Researcher: The target is the bacterial guanyl-specific ribonuclease Sa: MSLSSLPVEAQTAQRLIHAGGPFPYSKDGIVFGNRERLLPRHPRGYYREYTVQTPGSRDRGARRIVCGGQQATAPEACYYTDDHYASFRLIAQ

The starting binder is a nanobody, numbered sequentially along its chain rather than by an antibody scheme: QVQLVESGGGLVQVGGSLRLSCVVSGSIFDGYRIGWYRQAPGKRREMVADISGDGDTYYAGSVKGRFTISRDNAKKTSYLQMNNVKPEDTGVYYCRLPSRTSYWGQGTQVTVSS

A model of the two together, with the target as the first chain:
Amino acid sequence: MSLSSLPVEAQTAQRLIHAGGPFPYSKDGIVFGNRERLLPRHPRGYYREYTVQTPGSRDRGARRIVCGGQQATAPEACYYTDDHYASFRLIAQ
Amino acid sequence: QVQLVESGGGLVQVGGSLRLSCVVSGSIFDGYRIGWYRQAPGKRREMVADISGDGDTYYAGSVKGRFTISRDNAKKTSYLQMNNVKPEDTGVYYCRLPSRTSYWGQGTQVTVSS
Repeated sequence: MSLSSLPVEAQTAQRLIHAGGPFPYSKDGIVFGNRERLLPRHPRGYYREYTVQTPGSRDRGARRIVCGGQQATAPEACYYTDDHYASFRLIAQ
Repeated sequence: QVQLVESGGGLVQVGGSLRLSCVVSGSIFDGYRIGWYRQAPGKRREMVADISGDGDTYYAGSVKGRFTISRDNAKKTSYLQMNNVKPEDTGVYYCRLPSRTSYWGQGTQVTVSS
């Protein structure tokens, strides 16, 4: 799934991830556990999650980007969910 | 194989309460997210709430403050407590266990009457 085919808010979040912030929510950048193993298996700490703004929403909504890698600002891969972690699609560069 | 069975649906008056249950049979439950969805006639299925394996919850804006999701890992069961129900809450309620195959229950009907 290409980045350009995602909502503009996802494209904005991707830019902030590479910039290292600032992030709009306190939980942006926390470790994502991948307990359901919907993403490729990696040691704890490899994945971090970020909010993708839902227009008109007062809360974080259901949209997220989860990125994996050793450096948070240079992730090896990023995944998009719009159903609150129930499914993910790889973001193509 | 994993199976999910919803129960507790039925007729409920506007402003009333109803508790739905989703029992998961099979080898997976602990640590997995469980979601509740609903589908009104002629509408798309929509997420209502979900709960992580650790107990963190999410609610759709339309039900926030009225519905409560919970889980009992010993019973492999998720509950959806529906309070102050409205006519727009009418529909078939499904539970879901996301995995590579994503398991769904068969659904339980909730009908809100005046």

How does it sit?

Modeller: Every structure and outcome here is computed, and none is measured. The nanobody rests against target loops. In CDR1, Y32 lies against target E36, while R33 makes a backbone hydrogen bond with E36 and leans on Y85. In CDR2, D50 hydrogen-bonds to target H84, and Y58 covers G61, A62 and H84. In CDR3, R96 forms a salt bridge with target D83, and P98 touches A86. From the framework, M47 meets target D83 and H84, and K64 pairs with D59.

Researcher: Tell me whether P98V raises binding.

Modeller: It does, in the prediction. The binder's proline touches target A86, and valine keeps that contact while also reaching E36. Its branched side chain may fill the space between these loops better. This mutant becomes the running best.

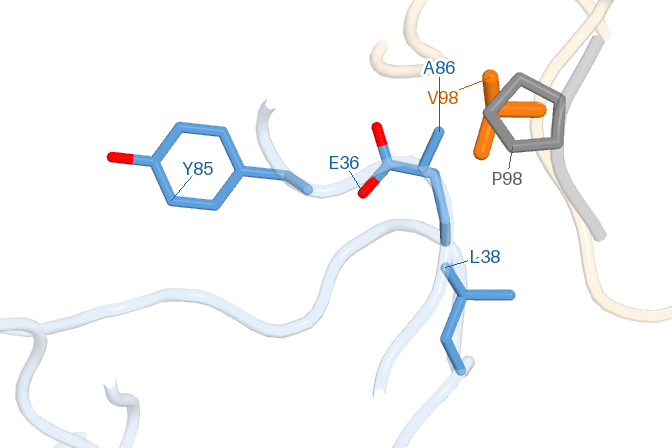
P98V beside target E36, L38, Y85 and A86, with the old side chain gray, the new one orange and target residues blue. Only one of the repeated predictions is pictured each time, with dashes for its possible hydrogen bonds; only those that persist from model to model count as bonds in the text.

Researcher: How does Y58A affect recognition of the target?

Modeller: Predicted recognition suffers badly. The CDR2 tyrosine lies across target G61, A62 and H84, and with alanine the binder has no reliable placement. Small residues like glycine and alanine leave a surface that a flat ring can cover, and a methyl group probably cannot reach it. Y58 stays.

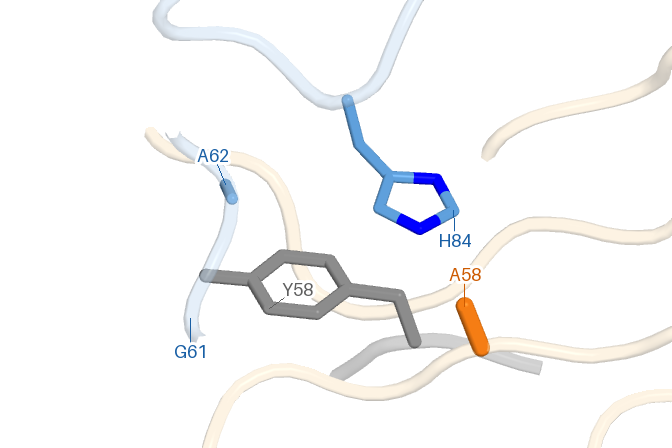
Y58A with target G61, A62 and H84.

Researcher: After D56A and Y58F, how well does it bind?

Modeller: Probably far less well than the running best, and the binding arrangement becomes uncertain. D56, in CDR2, only grazes target K27. Phenylalanine retains the ring at 58 but lacks the hydroxyl. Either that hydroxyl or the aspartate's charge could matter, and this pair cannot separate them. Neither mutation is kept.

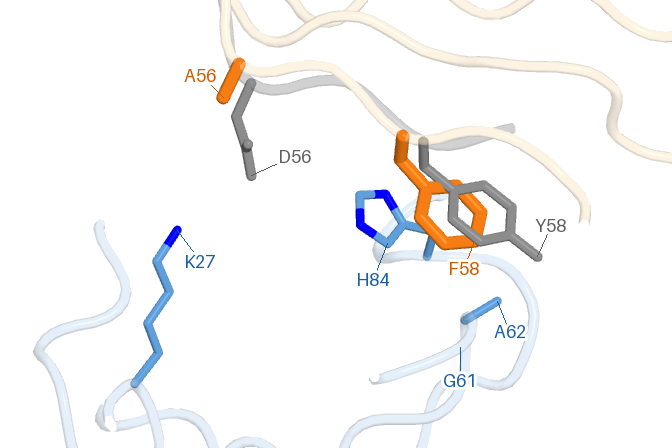
Y58F and D56A with target K27, G61, A62 and H84.

Researcher: Classify binding with R33M and D56Y as increased, decreased or unchanged.

Modeller: Sharply decreased, by prediction, with no dependable complex. In the running best, R33 hydrogen-bonds to target H84 as well as contacting E36 and Y85. Methionine is long but lacks arginine's charge and hydrogen-bond donors. That may explain the loss, though the bulky tyrosine near target K27 could contribute.

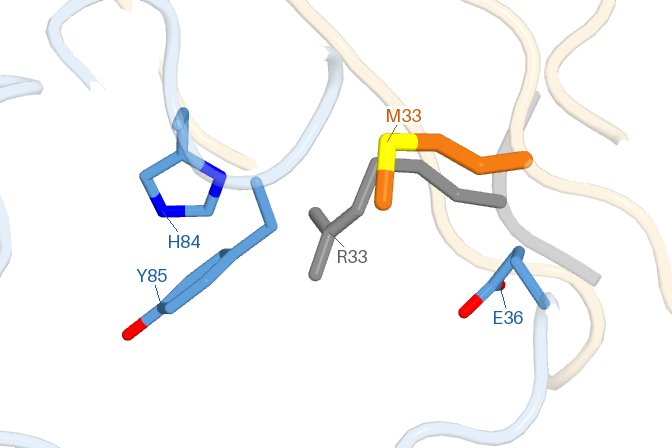
R33M with target E36, H84 and Y85.

Researcher: Is the binder improved by R33K, I34V and S99G?

Modeller: It appears not; predicted binding worsens greatly, and no clear docking emerges. Lysine keeps the charge at 33 but loses the flat, branched tip that meets target H84. I34, in CDR1, has no consistent target contact, and S99, in CDR3, only brushes E36 and L38. Changing them might disturb the binder's core or loosen its loop, but the effects are entangled.

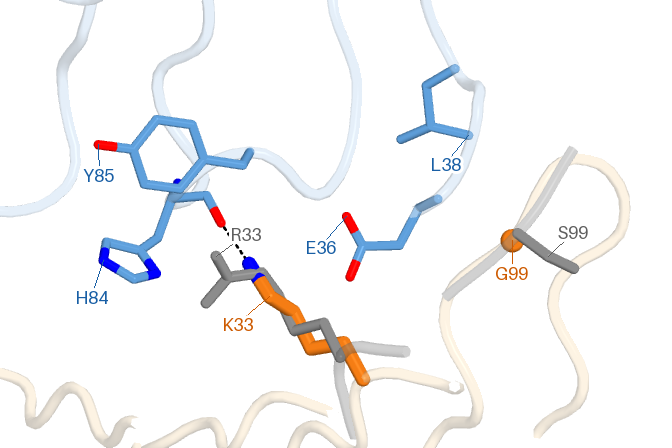
R33K and S99G with target E36, L38, H84 and Y85.

Researcher: Do G31T and R33N raise binding?

Modeller: They don't; they are predicted to lower it steeply, leaving the binder's position unresolved. G31, in CDR1, skims target R35 and E36, and threonine adds bulk there. Asparagine at 33 can hydrogen-bond but may be too short to reach H84 as arginine does. Either could be responsible, and both are dropped.

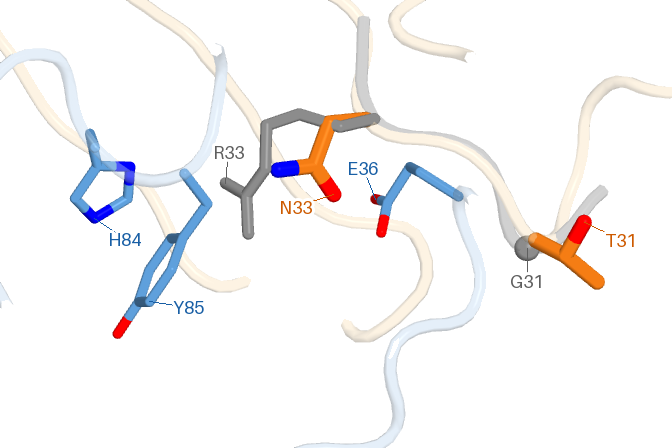
R33N and G31T with target E36, H84 and Y85.

Researcher: What do G31N and D50N do to recognition?

Modeller: Predicted recognition looks essentially the same. N31 skims target R35 and E36 much as glycine does. N50 keeps the hydrogen bond to H84 and also bonds to the backbone of D83 and H84, while the binder's V98 loses touch with E36. A neutral amide seems acceptable at 50, at least in this pairing. The running best is unchanged.

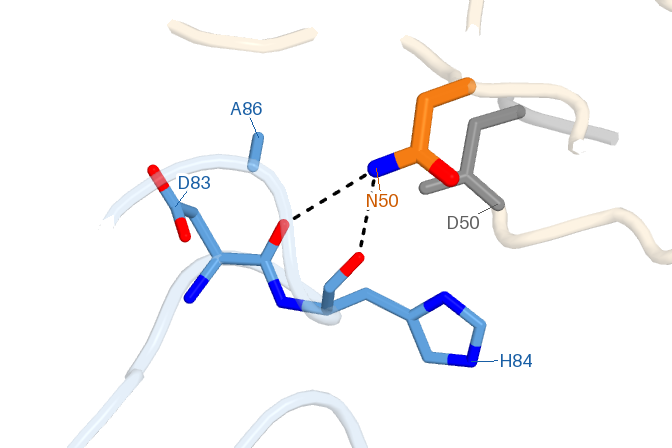
D50N with target D83, H84 and A86.

Researcher: With Y58H, R96S and S99N, how well does it bind?

Modeller: Probably much less well, and its placement is doubtful. Histidine offers a smaller, more polar ring to target G61, A62 and H84. In the running best, R96 only grazes A86, without its starting salt bridge, and S99 is marginal too. Losing Y58 is a plausible cause, though not an isolated one.

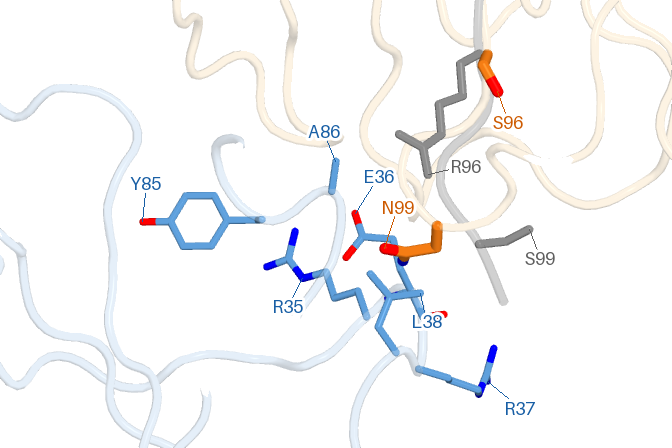
S99N and R96S, laid onto the earlier design's pose, with target R35, E36, R37, L38, Y85 and A86.

Researcher: How would you classify binding with Y32H, R33Y and R100K?

Modeller: Greatly decreased in the model, with no trustworthy arrangement. The mutations alter Y32 against target E36, R33 at H84 and Y85, and CDR3's R100, which hydrogen-bonds to the backbone of R37. A rigid tyrosine may be unable to follow arginine's path at 33, but all three positions make contacts, so none can be singled out.

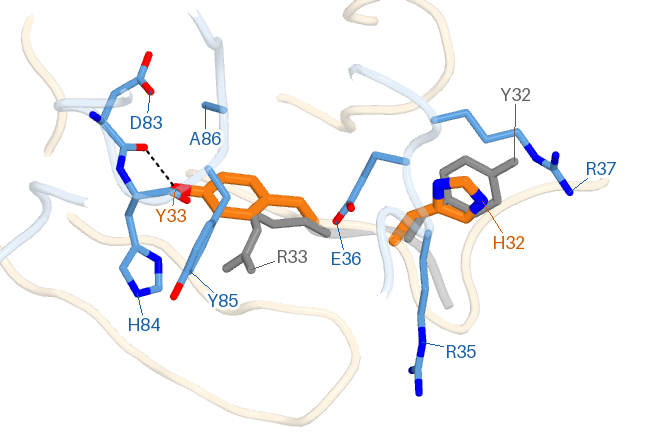
R33Y and Y32H with target R35, E36, R37, D83, H84, Y85 and A86.

Researcher: Is it improved by Y32K, R33F and Y58T?

Modeller: Apparently not; computed binding is far worse, and the binder finds no definite seat. Lysine replaces the ring against target E36, phenylalanine cannot make R33's side-chain hydrogen bond to H84, and threonine is much smaller than the ring over G61 and A62. Both sides of the interface may be weakened at once.

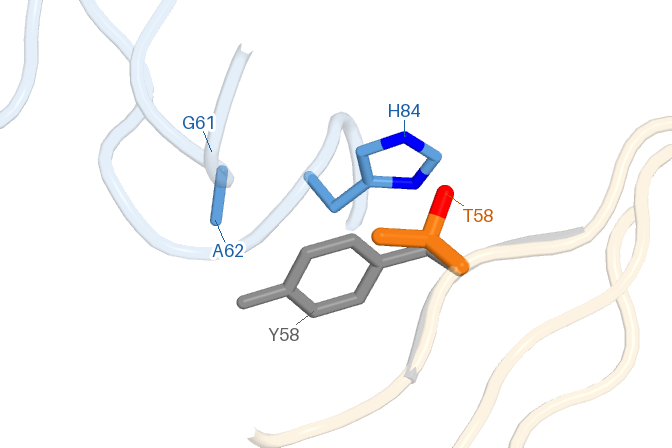
Y58T, laid onto the earlier design's pose, with target G61, A62 and H84.

Researcher: Say whether Y58S with V98I raises binding.

Modeller: It doesn't; expected binding falls a long way, and the docking is uncertain. Serine has a hydroxyl but no ring to cover target G61, A62 and H84. Given the result for alanine, that could be enough, so we learn little about whether isoleucine fits between E36 and A86. V98 stays.

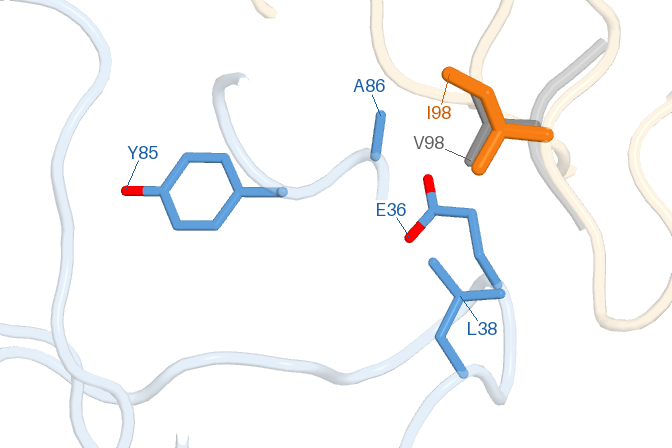
V98I with target E36, L38, Y85 and A86.

Researcher: Help me understand the effect of R33K alone on recognition.

Modeller: Recognition is predicted to suffer, though less than when I34V and S99G accompany it. Lysine hydrogen-bonds to the backbone of target H84 but gives up arginine's contacts with E36 and Y85, and the binder's Y32 also leaves E36. Y58 gains a bond to the A62 backbone, and R96 engages D83 and A86, without making up the difference. I infer that arginine's shape matters beyond its charge. R33 stays.

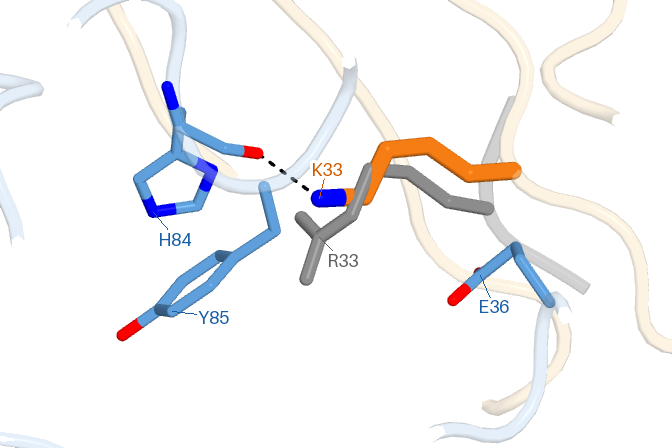
R33K with target E36, H84 and Y85.

Researcher: After G31N and S99F, how well does it bind?

Modeller: Probably better than before. Both positions previously only skim the target. Now N31 makes a backbone hydrogen bond with target R35, and F99 lies against E36 and R37, whose side-chain stems can support a ring. The binder's Y32 also reaches R35, V98 reaches L38, and R96 regains its salt bridge with D83. Neither mutation appears alone, so the credit belongs to the pair. This is the new running best.

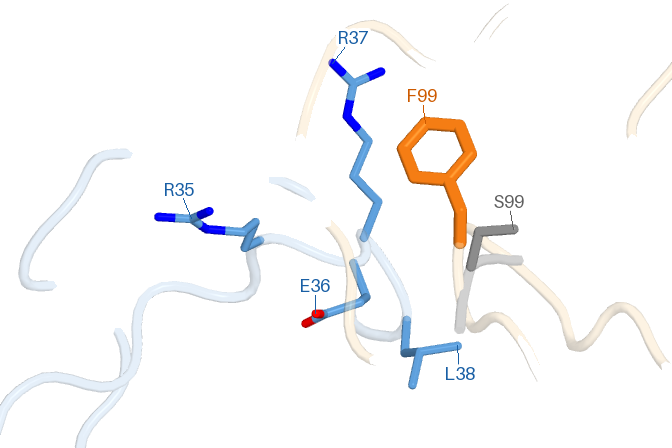
S99F with target R35, E36, R37 and L38.

Researcher: Is binding increased, decreased or unchanged with N31K, Y32D and F99E?

Modeller: Heavily decreased, as modelled, with no credible placement. The rings of Y32 and F99 give way to acids beside target E36, and lysine replaces N31 beside positively charged R35. Lost packing and repulsion between like charges are both plausible. None of these mutations is carried forward.

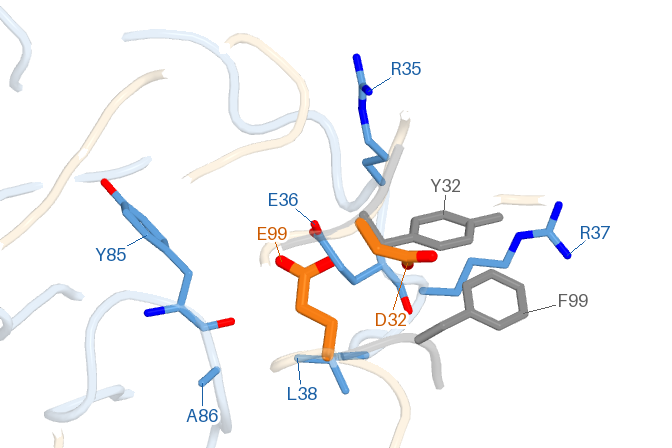
F99E and Y32D, laid onto the earlier design's pose, with target R35, E36, R37, L38, Y85 and A86.

Researcher: Do F29S, T57N and T101R improve the binder?

Modeller: It appears so, with a large predicted gain. Position 29, in CDR1, has no steady contact before or after. N57, in CDR2, now grazes target H84, and R101, in CDR3, brushes L38 as threonine does. These light contacts don't explain the result. Elsewhere, R33 gains a salt bridge with E36 and a bond to the H84 backbone, while N31 loses its backbone bond with R35 and Y32 leaves R35 and E36. The loops may be settling differently. All three mutations enter the running best.

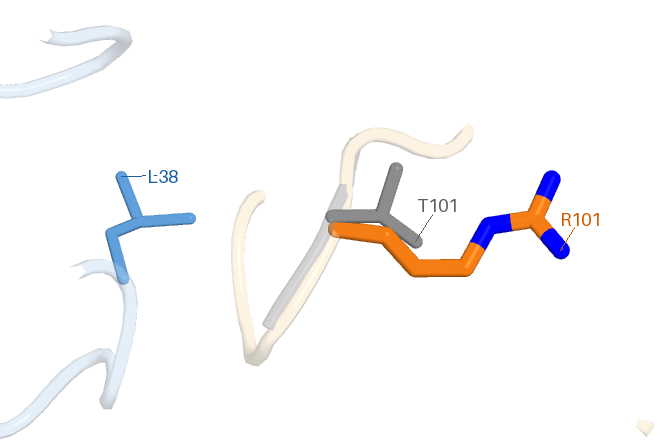
T101R with target L38.

Researcher: And how is recognition affected by R96G and R100Y?

Modeller: It suffers severely in the prediction, and the complex is no longer well defined. Glycine removes R96's salt bridge with target D83 and may loosen CDR3. R100 lies against R37 despite their like charges, and its backbone bonds to that of E36. Tyrosine would remove that repulsion, but any benefit is hidden within the pair. Both arginines stay.

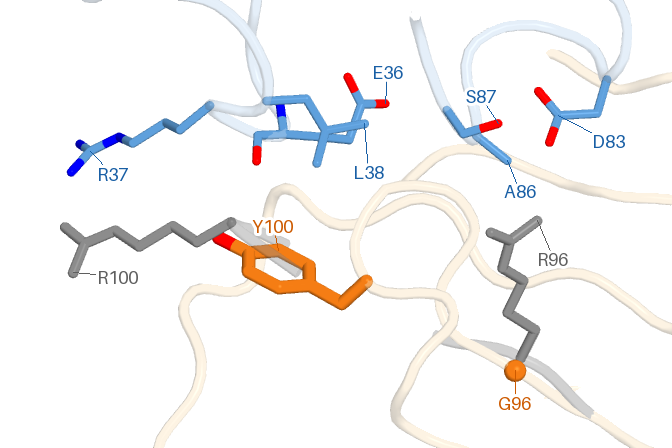
R100Y and R96G, laid onto the earlier design's pose, with target E36, R37, L38, D83, A86 and S87.

Researcher: Which design is best overall?

Modeller: The one carrying F29S, G31N, T57N, P98V, S99F and T101R: QVQLVESGGGLVQVGGSLRLSCVVSGSISDNYRIGWYRQAPGKRREMVADISGDGDNYYAGSVKGRFTISRDNAKKTSYLQMNNVKPEDTGVYYCRLVFRRSYWGQGTQVTVSS

It is predicted to bind far better than the start, with a confidently modelled interface.

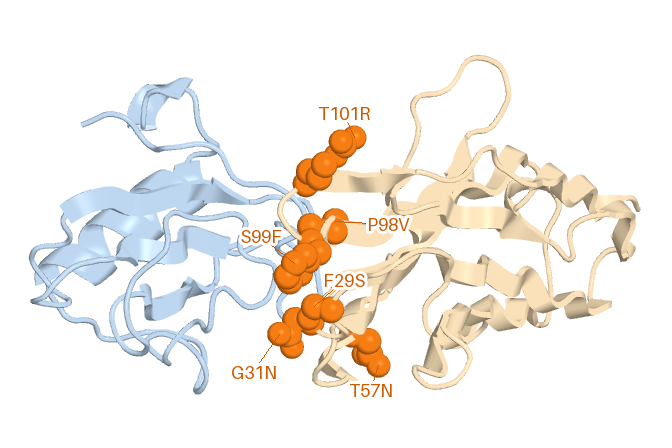
The whole final complex, with the target pale blue, the binder pale orange and side chains that differ from the start as orange spheres.

Researcher: What does this target want from a binder?

Modeller: The predictions favor arginine at binder position 33, linking target E36 to H84 and Y85, and tyrosine at 58, covering G61, A62 and H84. Single mutations support both, and every mutant replacing either fares worse. They also favor valine over proline at 98, against target L38 and A86, and, together with N31, phenylalanine at 99 against E36 and R37.

Around these, the best model pairs the binder's R96 with target D83, K64 with D59, and D54 with R35, which N31 also hydrogen-bonds. M47 rests against D83 and H84, and R100 against R37. Position 50 seems to suit a short hydrogen-bonding side chain for H84, either aspartate or asparagine. S29, N57 and R101 are favored as a group, despite little direct contact.

The predictions argue against shrinking Y58 or treating lysine as a substitute for R33. On evidence from combined mutations only, they also discourage trading the rings near target E36 for acids, or removing both R96 and R100.